# Side-chain substitutions in a minibinder against an Arthrobacter OB-fold protein

The target is a Zn-ribbon domain-containing OB-fold protein from an unclassified Arthrobacter.

Target sequence: MNSNAYFREYSARAASGSAVLPRCGHCSTVFMPPRAACPECGAADPGWMPANGAAGTLYSFTVMGEGAQERIIGLAELDAITDGSKFYAQLLCDDTSQLTMGAAVTVGTADLGSGELVPVLTLRGAGND

Starting binder sequence: QRAFSERELRIPSRVTERITERVRAERRARLKQIFVRSREEGGRIYYVIRLVFEDGSVRERTLTEEELERL

Folding the sequences together gives this model.
Amino acid sequence: MNSNAYFREYSARAASGSAVLPRCGHCSTVFMPPRAACPECGAADPGWMPANGAAGTLYSFTVMGEGAQERIIGLAELDAITDGSKFYAQLLCDDTSQLTMGAAVTVGTADLGSGELVPVLTLRGAGND
Amino acid sequence: QRAFSERELRIPSRVTERITERVRAERRARLKQIFVRSREEGGRIYYVIRLVFEDGSVRERTLTEEELERL
């Protein structure tokens, strides 16, 4: 299996409603992105931990596209990640002008119109949606 | 609408992370928002980056994919 096999497994778990984070079975480091070897100790074949509901803060974000086609990729410092890597996923946010670095975010899954659940970030303080 | 691919998530995220780190290291005013828009022209992709700071100042920069990979 090539270098993307771990990203495919991450995506397959999300499609079943289970957002996950890689976790090394040897040293317990939690990291992103999915990959074949632990970034800390080099052990092969990292495992997974549950990530639905995982909390963090928005470190940065990218607005992709324009107008009605705008989509946002959020880059978050998750409390559960232990090696300083950032979690990234589509950020669900209707109004990018309100989006700020340091905002509280939560990991989950959502169907963005394809019929397939994917990992997402949502703003925690936007509880009314 | 389809989900972002691995590359479509990874590359812009890496760019944004590096730019954010650089700006935070170099600038006294805190970064409030960063916008990265991709544009395609002649089969090439480039990125327009707009930085908005808490003091109200705005900076813009345009980078090619090659320039972004070197950050």

All structures and outcomes described here were computed, and none was measured.

## Step 1. Positions 8 and 13

Changing binder glutamate 8 and serine 13 both to leucine was predicted to impair binding, so the starting design remained the template. Glu8 had only grazed target Ile73, while Ser13 had sat against target Leu75 and Tyr88. The variant could not be placed reliably, leaving the cause uncertain.

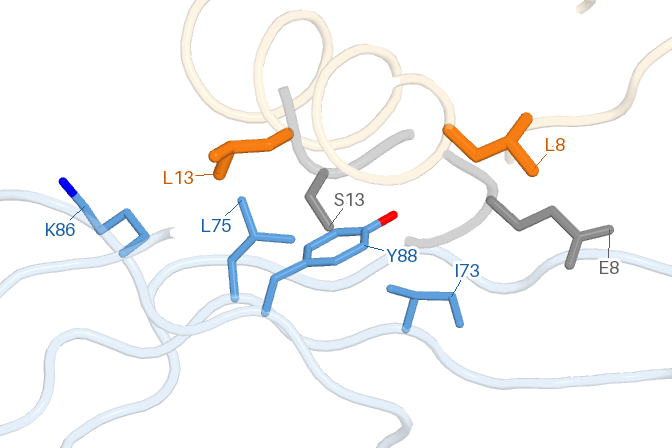
Serine 13 and glutamate 8 to leucine, with old side chains gray, new ones orange, and target Ile73, Leu75, Lys86 and Tyr88 blue. Dashes in these pictures mark polar contacts in a single prediction; a bond that most other predictions lack is treated as absent in the text.

## Step 2. Positions 1, 10 and 13

With binder glutamine 1 to asparagine, arginine 10 to phenylalanine and serine 13 to alanine, predicted affinity rose, and this became the template. Arg10 had rested on target Tyr88; Phe10 also reached target Phe7 and Pro33, plausibly suiting these ring-shaped neighbors. Ala13 kept serine's partners, while Asn1 left target Arg71 and brushed the loop around Leu112. No substitution could be credited alone.

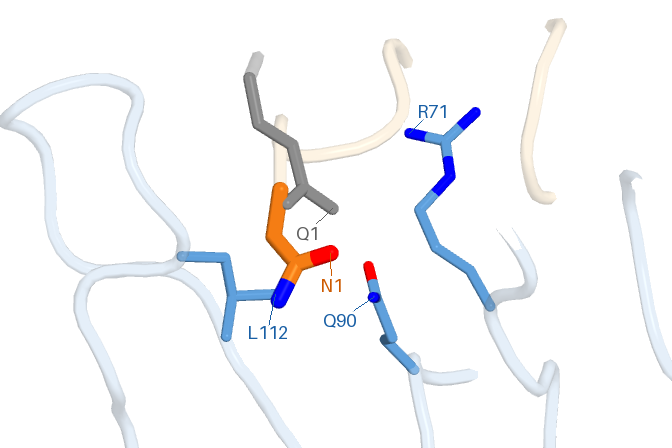
Glutamine 1 to asparagine, with target Arg71, Gln90 and Leu112.

## Step 3. Positions 13 and 32

The calculation strongly disfavored binder alanine 13 to methionine with lysine 32 to asparagine, and found no dependable pose. Lys32 had made little contact, whereas Ala13 had nestled against target Leu75 and Tyr88, where methionine may have been too long.

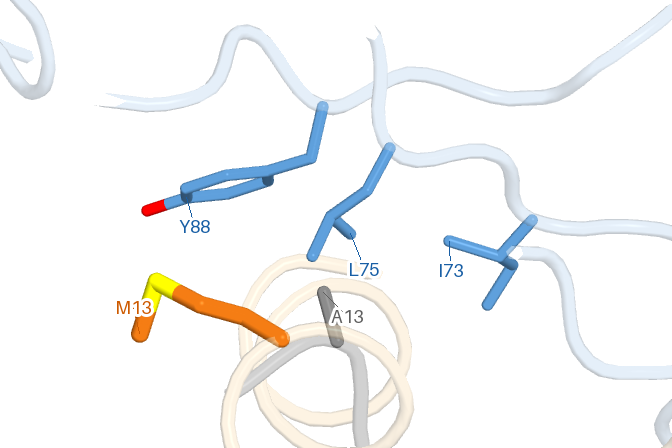
Alanine 13 to methionine, with target Ile73, Leu75 and Tyr88.

## Step 4. Positions 4 and 16

Binder phenylalanine 4 to leucine and threonine 16 to asparagine were predicted to be very harmful together. Phe4 had lain among target Met64, Arg71, Ile73 and Gln90, and Thr16 against target Thr62 and Leu75. No credible complex emerged, perhaps because leucine lacked the broad ring and asparagine lacked threonine's methyl group.

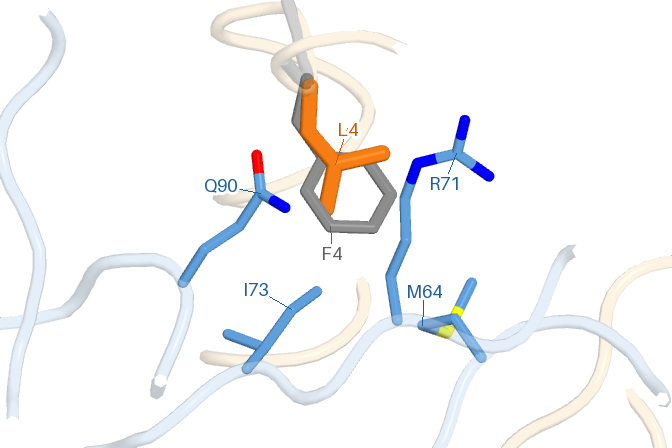
Phenylalanine 4 to leucine, with target Met64, Arg71, Ile73 and Gln90.

## Step 5. Positions 6 and 24

Substituting binder glutamate 6 to lysine and arginine 24 to histidine sharply lowered predicted affinity and left the pose unresolved. Glu6 had leaned on target Phe7. Arg24 had lain against target Tyr59 and hydrogen-bonded to its backbone, which the shorter histidine might not reach.

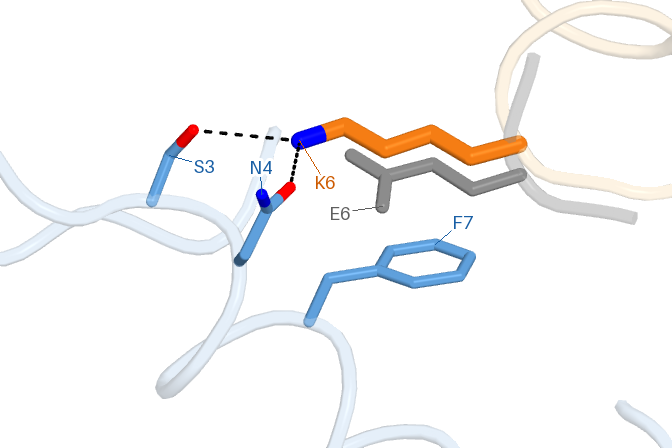
Glutamate 6 to lysine, with target Ser3, Asn4 and Phe7.

## Step 6. Positions 36 and 37

Binder valine 36 to isoleucine with arginine 37 to tryptophan was predicted to improve binding greatly, giving a new template. Val36 had contacted only target Thr62; Ile36 also reached target Met64 and formed backbone hydrogen bonds with Val63 and Gly65. Trp37 gave up arginine's salt bridge to target Glu70 and lay against Gly65 and Glu66. Better strand pairing and packing probably outweighed the lost charge pair.

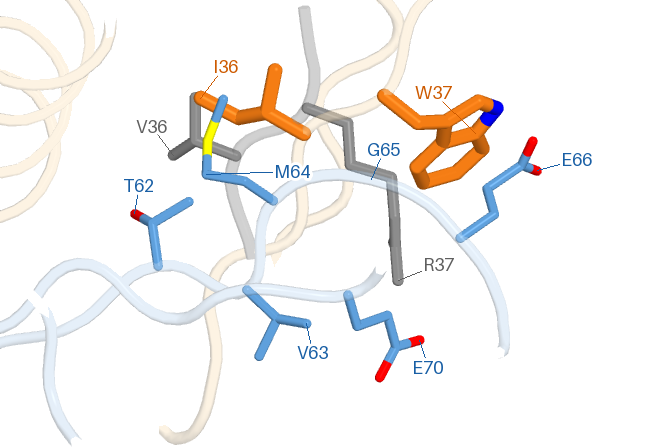
Valine 36 to isoleucine and arginine 37 to tryptophan, with target Thr62 through Glu66 and Glu70.

## Step 7. Positions 20 and 31

Predicted affinity fell steeply with binder threonine 20 to serine and leucine 31 to glutamine. Thr20 had touched target Tyr59 and hydrogen-bonded to Ser60, while Leu31 had covered target Met101. Both substitutions reduced nonpolar surface, a possible explanation, though no trustworthy pose was available.

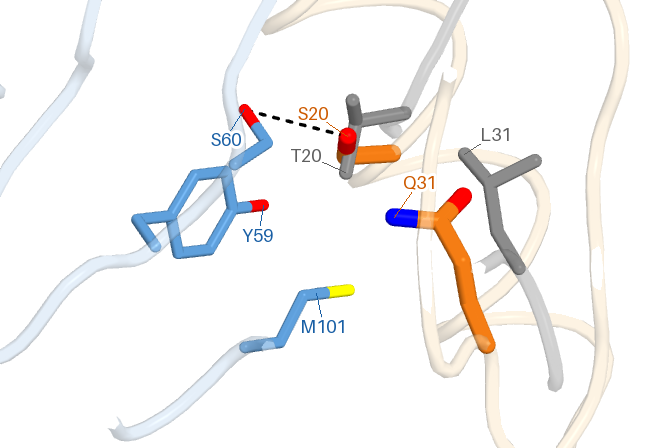
Threonine 20 to serine and leucine 31 to glutamine, with target Tyr59, Ser60 and Met101.

## Step 8. Positions 12 and 33

The calculation favored binder proline 12 to phenylalanine with glutamine 33 to methionine, and both entered the template. The partners stayed the same: target Met64 and Ile73 for Phe12, and target Phe61 for Met33. Greater hydrophobic coverage may have helped, as may removing a proline from the helix.

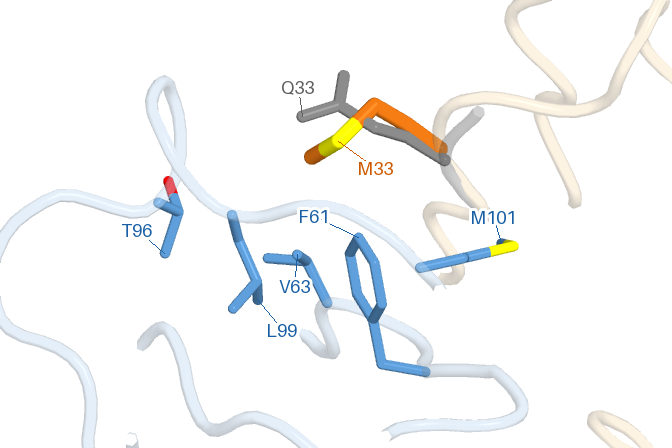
Glutamine 33 to methionine, with target Phe61, Val63, Thr96, Leu99 and Met101.

## Step 9. Positions 13 and 17

Binder alanine 13 to leucine with glutamate 17 to isoleucine was predicted to impair binding severely. Leu13 touched target Leu75 as well as Tyr88, but Ile17 could not keep glutamate's salt bridge to target Lys86. Binder Glu6, Leu9 and Phe12 also lost contacts, suggesting that the helix had shifted.

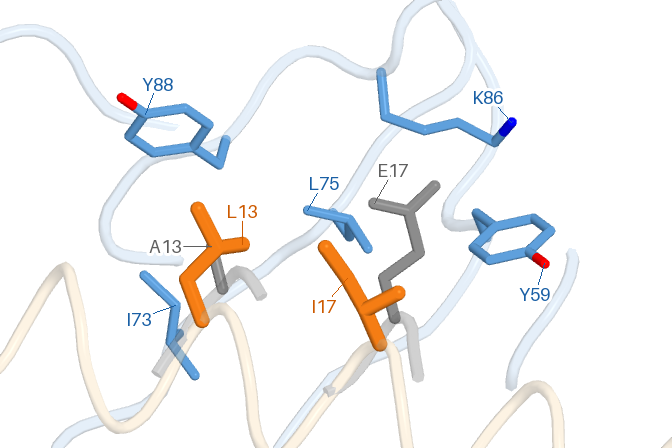
Alanine 13 to leucine and glutamate 17 to isoleucine, with target Tyr59, Ile73, Leu75, Lys86 and Tyr88.

## Step 10. Positions 17 and 34

Changing binder glutamate 17 to valine and isoleucine 34 to phenylalanine brought a large fall in predicted affinity. Phe34 preserved isoleucine's contacts with target Thr62 and Val63. Val17 gained target Tyr59 but forfeited the salt bridge to Lys86, again hinting that this charge pair mattered.

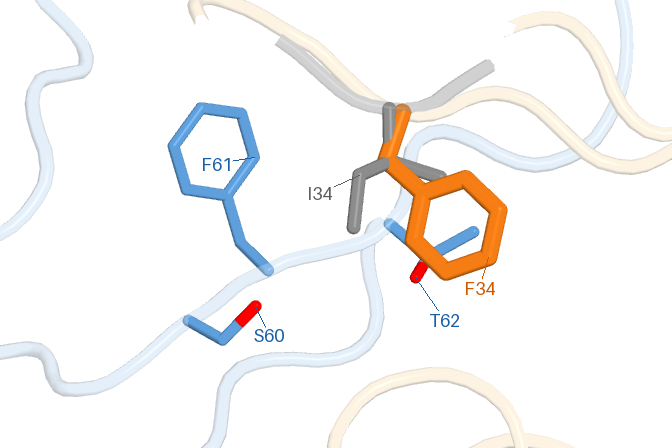
Isoleucine 34 to phenylalanine, with target Ser60, Phe61 and Thr62.

## Step 11. Positions 6, 12 and 34

Binder glutamate 6 to serine, phenylalanine 12 to glutamine and isoleucine 34 to threonine were heavily disfavored by the calculation. Ser6 and Gln12 retained their predecessors' partners. Thr34, however, lost both the packing on target Thr62 and the backbone pairing with Val63, so a loosened strand may have contributed.

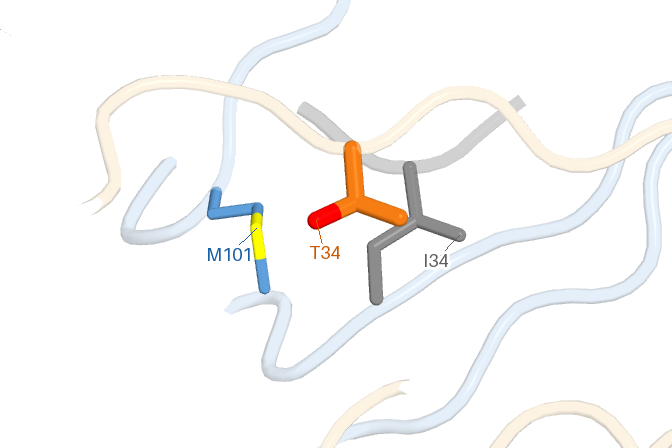
Isoleucine 34 to threonine near target Met101, with the old binder laid onto the new pose.

## Step 12. Positions 4, 17 and 24

Combining binder phenylalanine 4 to leucine, glutamate 17 to serine and arginine 24 to leucine was predicted to be highly harmful, and the pose became uncertain. The substitutions removed the ring beside target Met64 and Ile73, the charge facing target Lys86 and the hydrogen-bond donor to target Tyr59. Any of these could have been responsible.

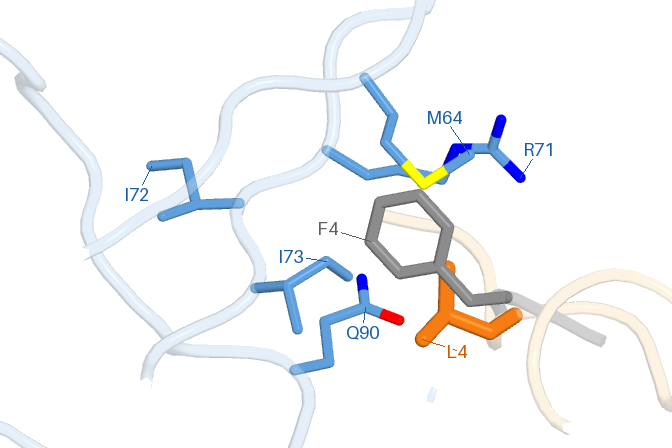
Phenylalanine 4 to leucine, with target Met64, Arg71, Ile72, Ile73 and Gln90.

## Step 13. Positions 6 and 32

Binder glutamate 6 to asparagine with lysine 32 to isoleucine was predicted to be harmless but no advance, so the template stood. Asn6 still met target Phe7, and Ile32, like lysine, only skimmed target Phe61 and Met101. Neither original charge appeared essential.

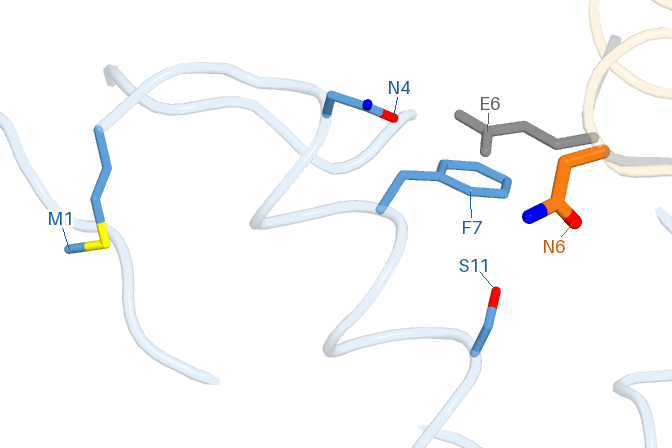
Glutamate 6 to asparagine, with target Met1, Asn4, Phe7 and Ser11.

## Step 14. Positions 9, 32 and 35

Predicted affinity hardly moved with binder leucine 9 to glutamate, lysine 32 to tyrosine and phenylalanine 35 to tyrosine, and the template was kept. Glu9 stayed on target Tyr88 while trading Ala89 for Ile73. Tyr32 remained peripheral, and Tyr35 preserved the aromatic contact with target Val63.

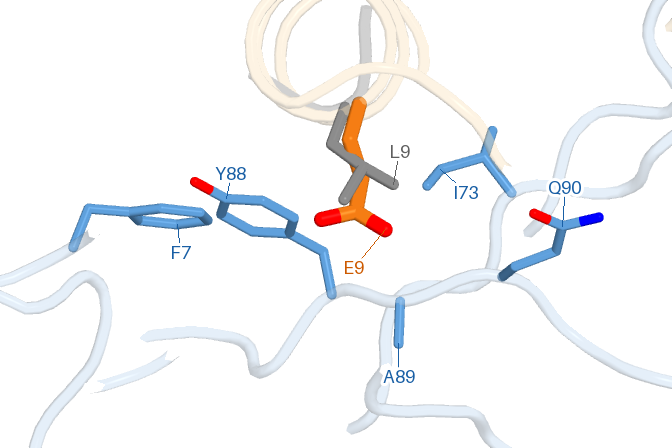
Leucine 9 to glutamate, with target Phe7, Ile73, Tyr88, Ala89 and Gln90.

## Step 15. Positions 4 and 36

Binder phenylalanine 4 to glutamate with isoleucine 36 to lysine was predicted to weaken binding drastically. Glu4 held none of the ring's contacts. Lys36 kept its backbone bond to target Val63 but lost the one to Gly65, along with the packing on Thr62 and Met64. Charged side chains seemed poorly suited to these packing sites.

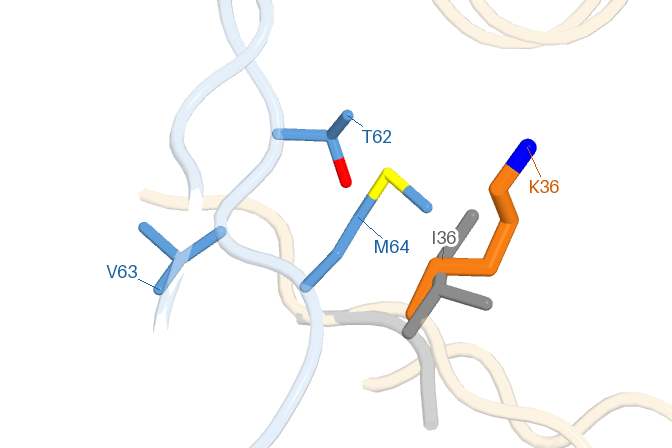
Isoleucine 36 to lysine, with target Thr62, Val63 and Met64.

## Step 16. Positions 2 and 31

The calculation weighed heavily against binder arginine 2 to aspartate with leucine 31 to valine. Asp2 removed a positive charge near target Arg71 and made a backbone hydrogen bond to Gln90, both seemingly useful. The shorter Val31, though, no longer held target Met101, which was the more visible cost.

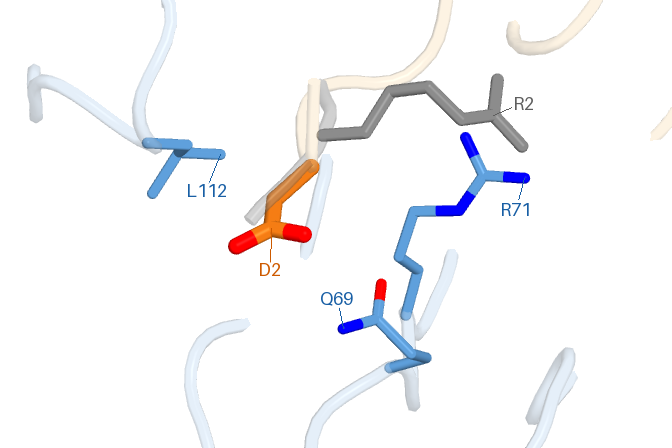
Arginine 2 to aspartate, with target Gln69, Arg71 and Leu112.

## Step 17. Positions 3 and 9

With binder alanine 3 to phenylalanine and leucine 9 to tryptophan, predicted affinity fell. Phe3 lost alanine's contact with target Leu112. Trp9 left target Tyr88 and spread over Met64, Ile73 and Gln90, while binder Phe4 lost target Arg71, Ile72 and Ile73. The larger ring may have pushed Phe4 aside.

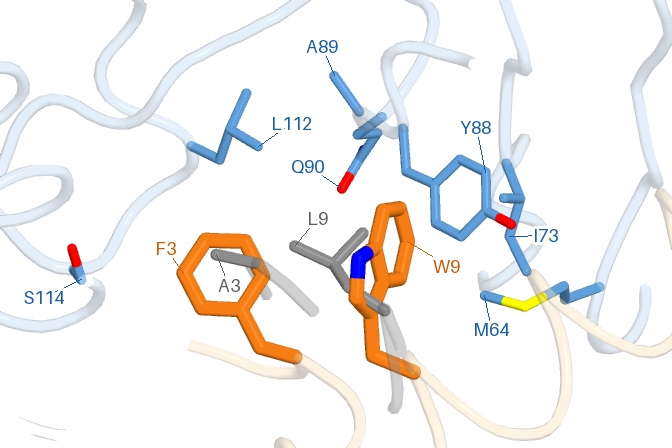
Leucine 9 to tryptophan and alanine 3 to phenylalanine, with target Met64, Ile73, Tyr88, Ala89, Gln90, Leu112 and Ser114.

## The resulting design

The best design was the template from step 8, carrying Asn1, Phe10, Phe12, Ala13, Met33, Ile36 and Trp37. Its interface was modelled with confidence, and its predicted binding was far better than that of the starting design.

Final binder sequence: NRAFSERELFIFARVTERITERVRAERRARLKMIFIWSREEGGRIYYVIRLVFEDGSVRERTLTEEELERL

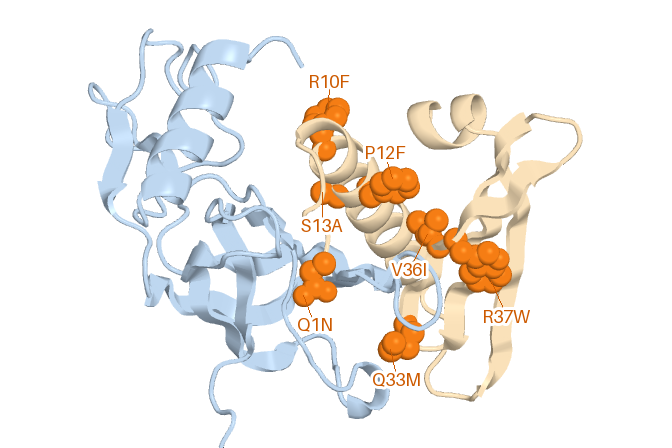
The final complex, with the target pale blue, the binder pale orange and the side chains that differ from the start as orange spheres.

## What the predictions favored

Substitutions were always tested in groups, so preferences at single positions remain inferences.

At the binder's first loop and helix, the predictions favored aromatic Phe4 and Phe12 against target Met64 and Ile73, and a small residue at position 13 beside target Tyr88. Farther along the helix, they favored keeping Thr16 and Thr20 against the target strand from Tyr59 to Thr62, Glu17 paired with target Lys86, and Arg24 reaching the backbone of target Tyr59.

Along the binder's strand, they favored backbone pairing with target Val63 and Gly65, supported by hydrophobic side chains: Leu31 on target Met101, Met33 on Phe61, Ile34 and Ile36 on Thr62, an aromatic residue 35 on Val63, and Trp37 on Gly65 and Glu66. Binder positions 6, 9 and 32 tolerated some variation.

The calculations argued against losing the ring at binder position 4, the negative charge at 17 or the leucine at 31. They also disfavored variants with polar or charged residues at 34 or 36, or with added bulk at 3, 9 or 13.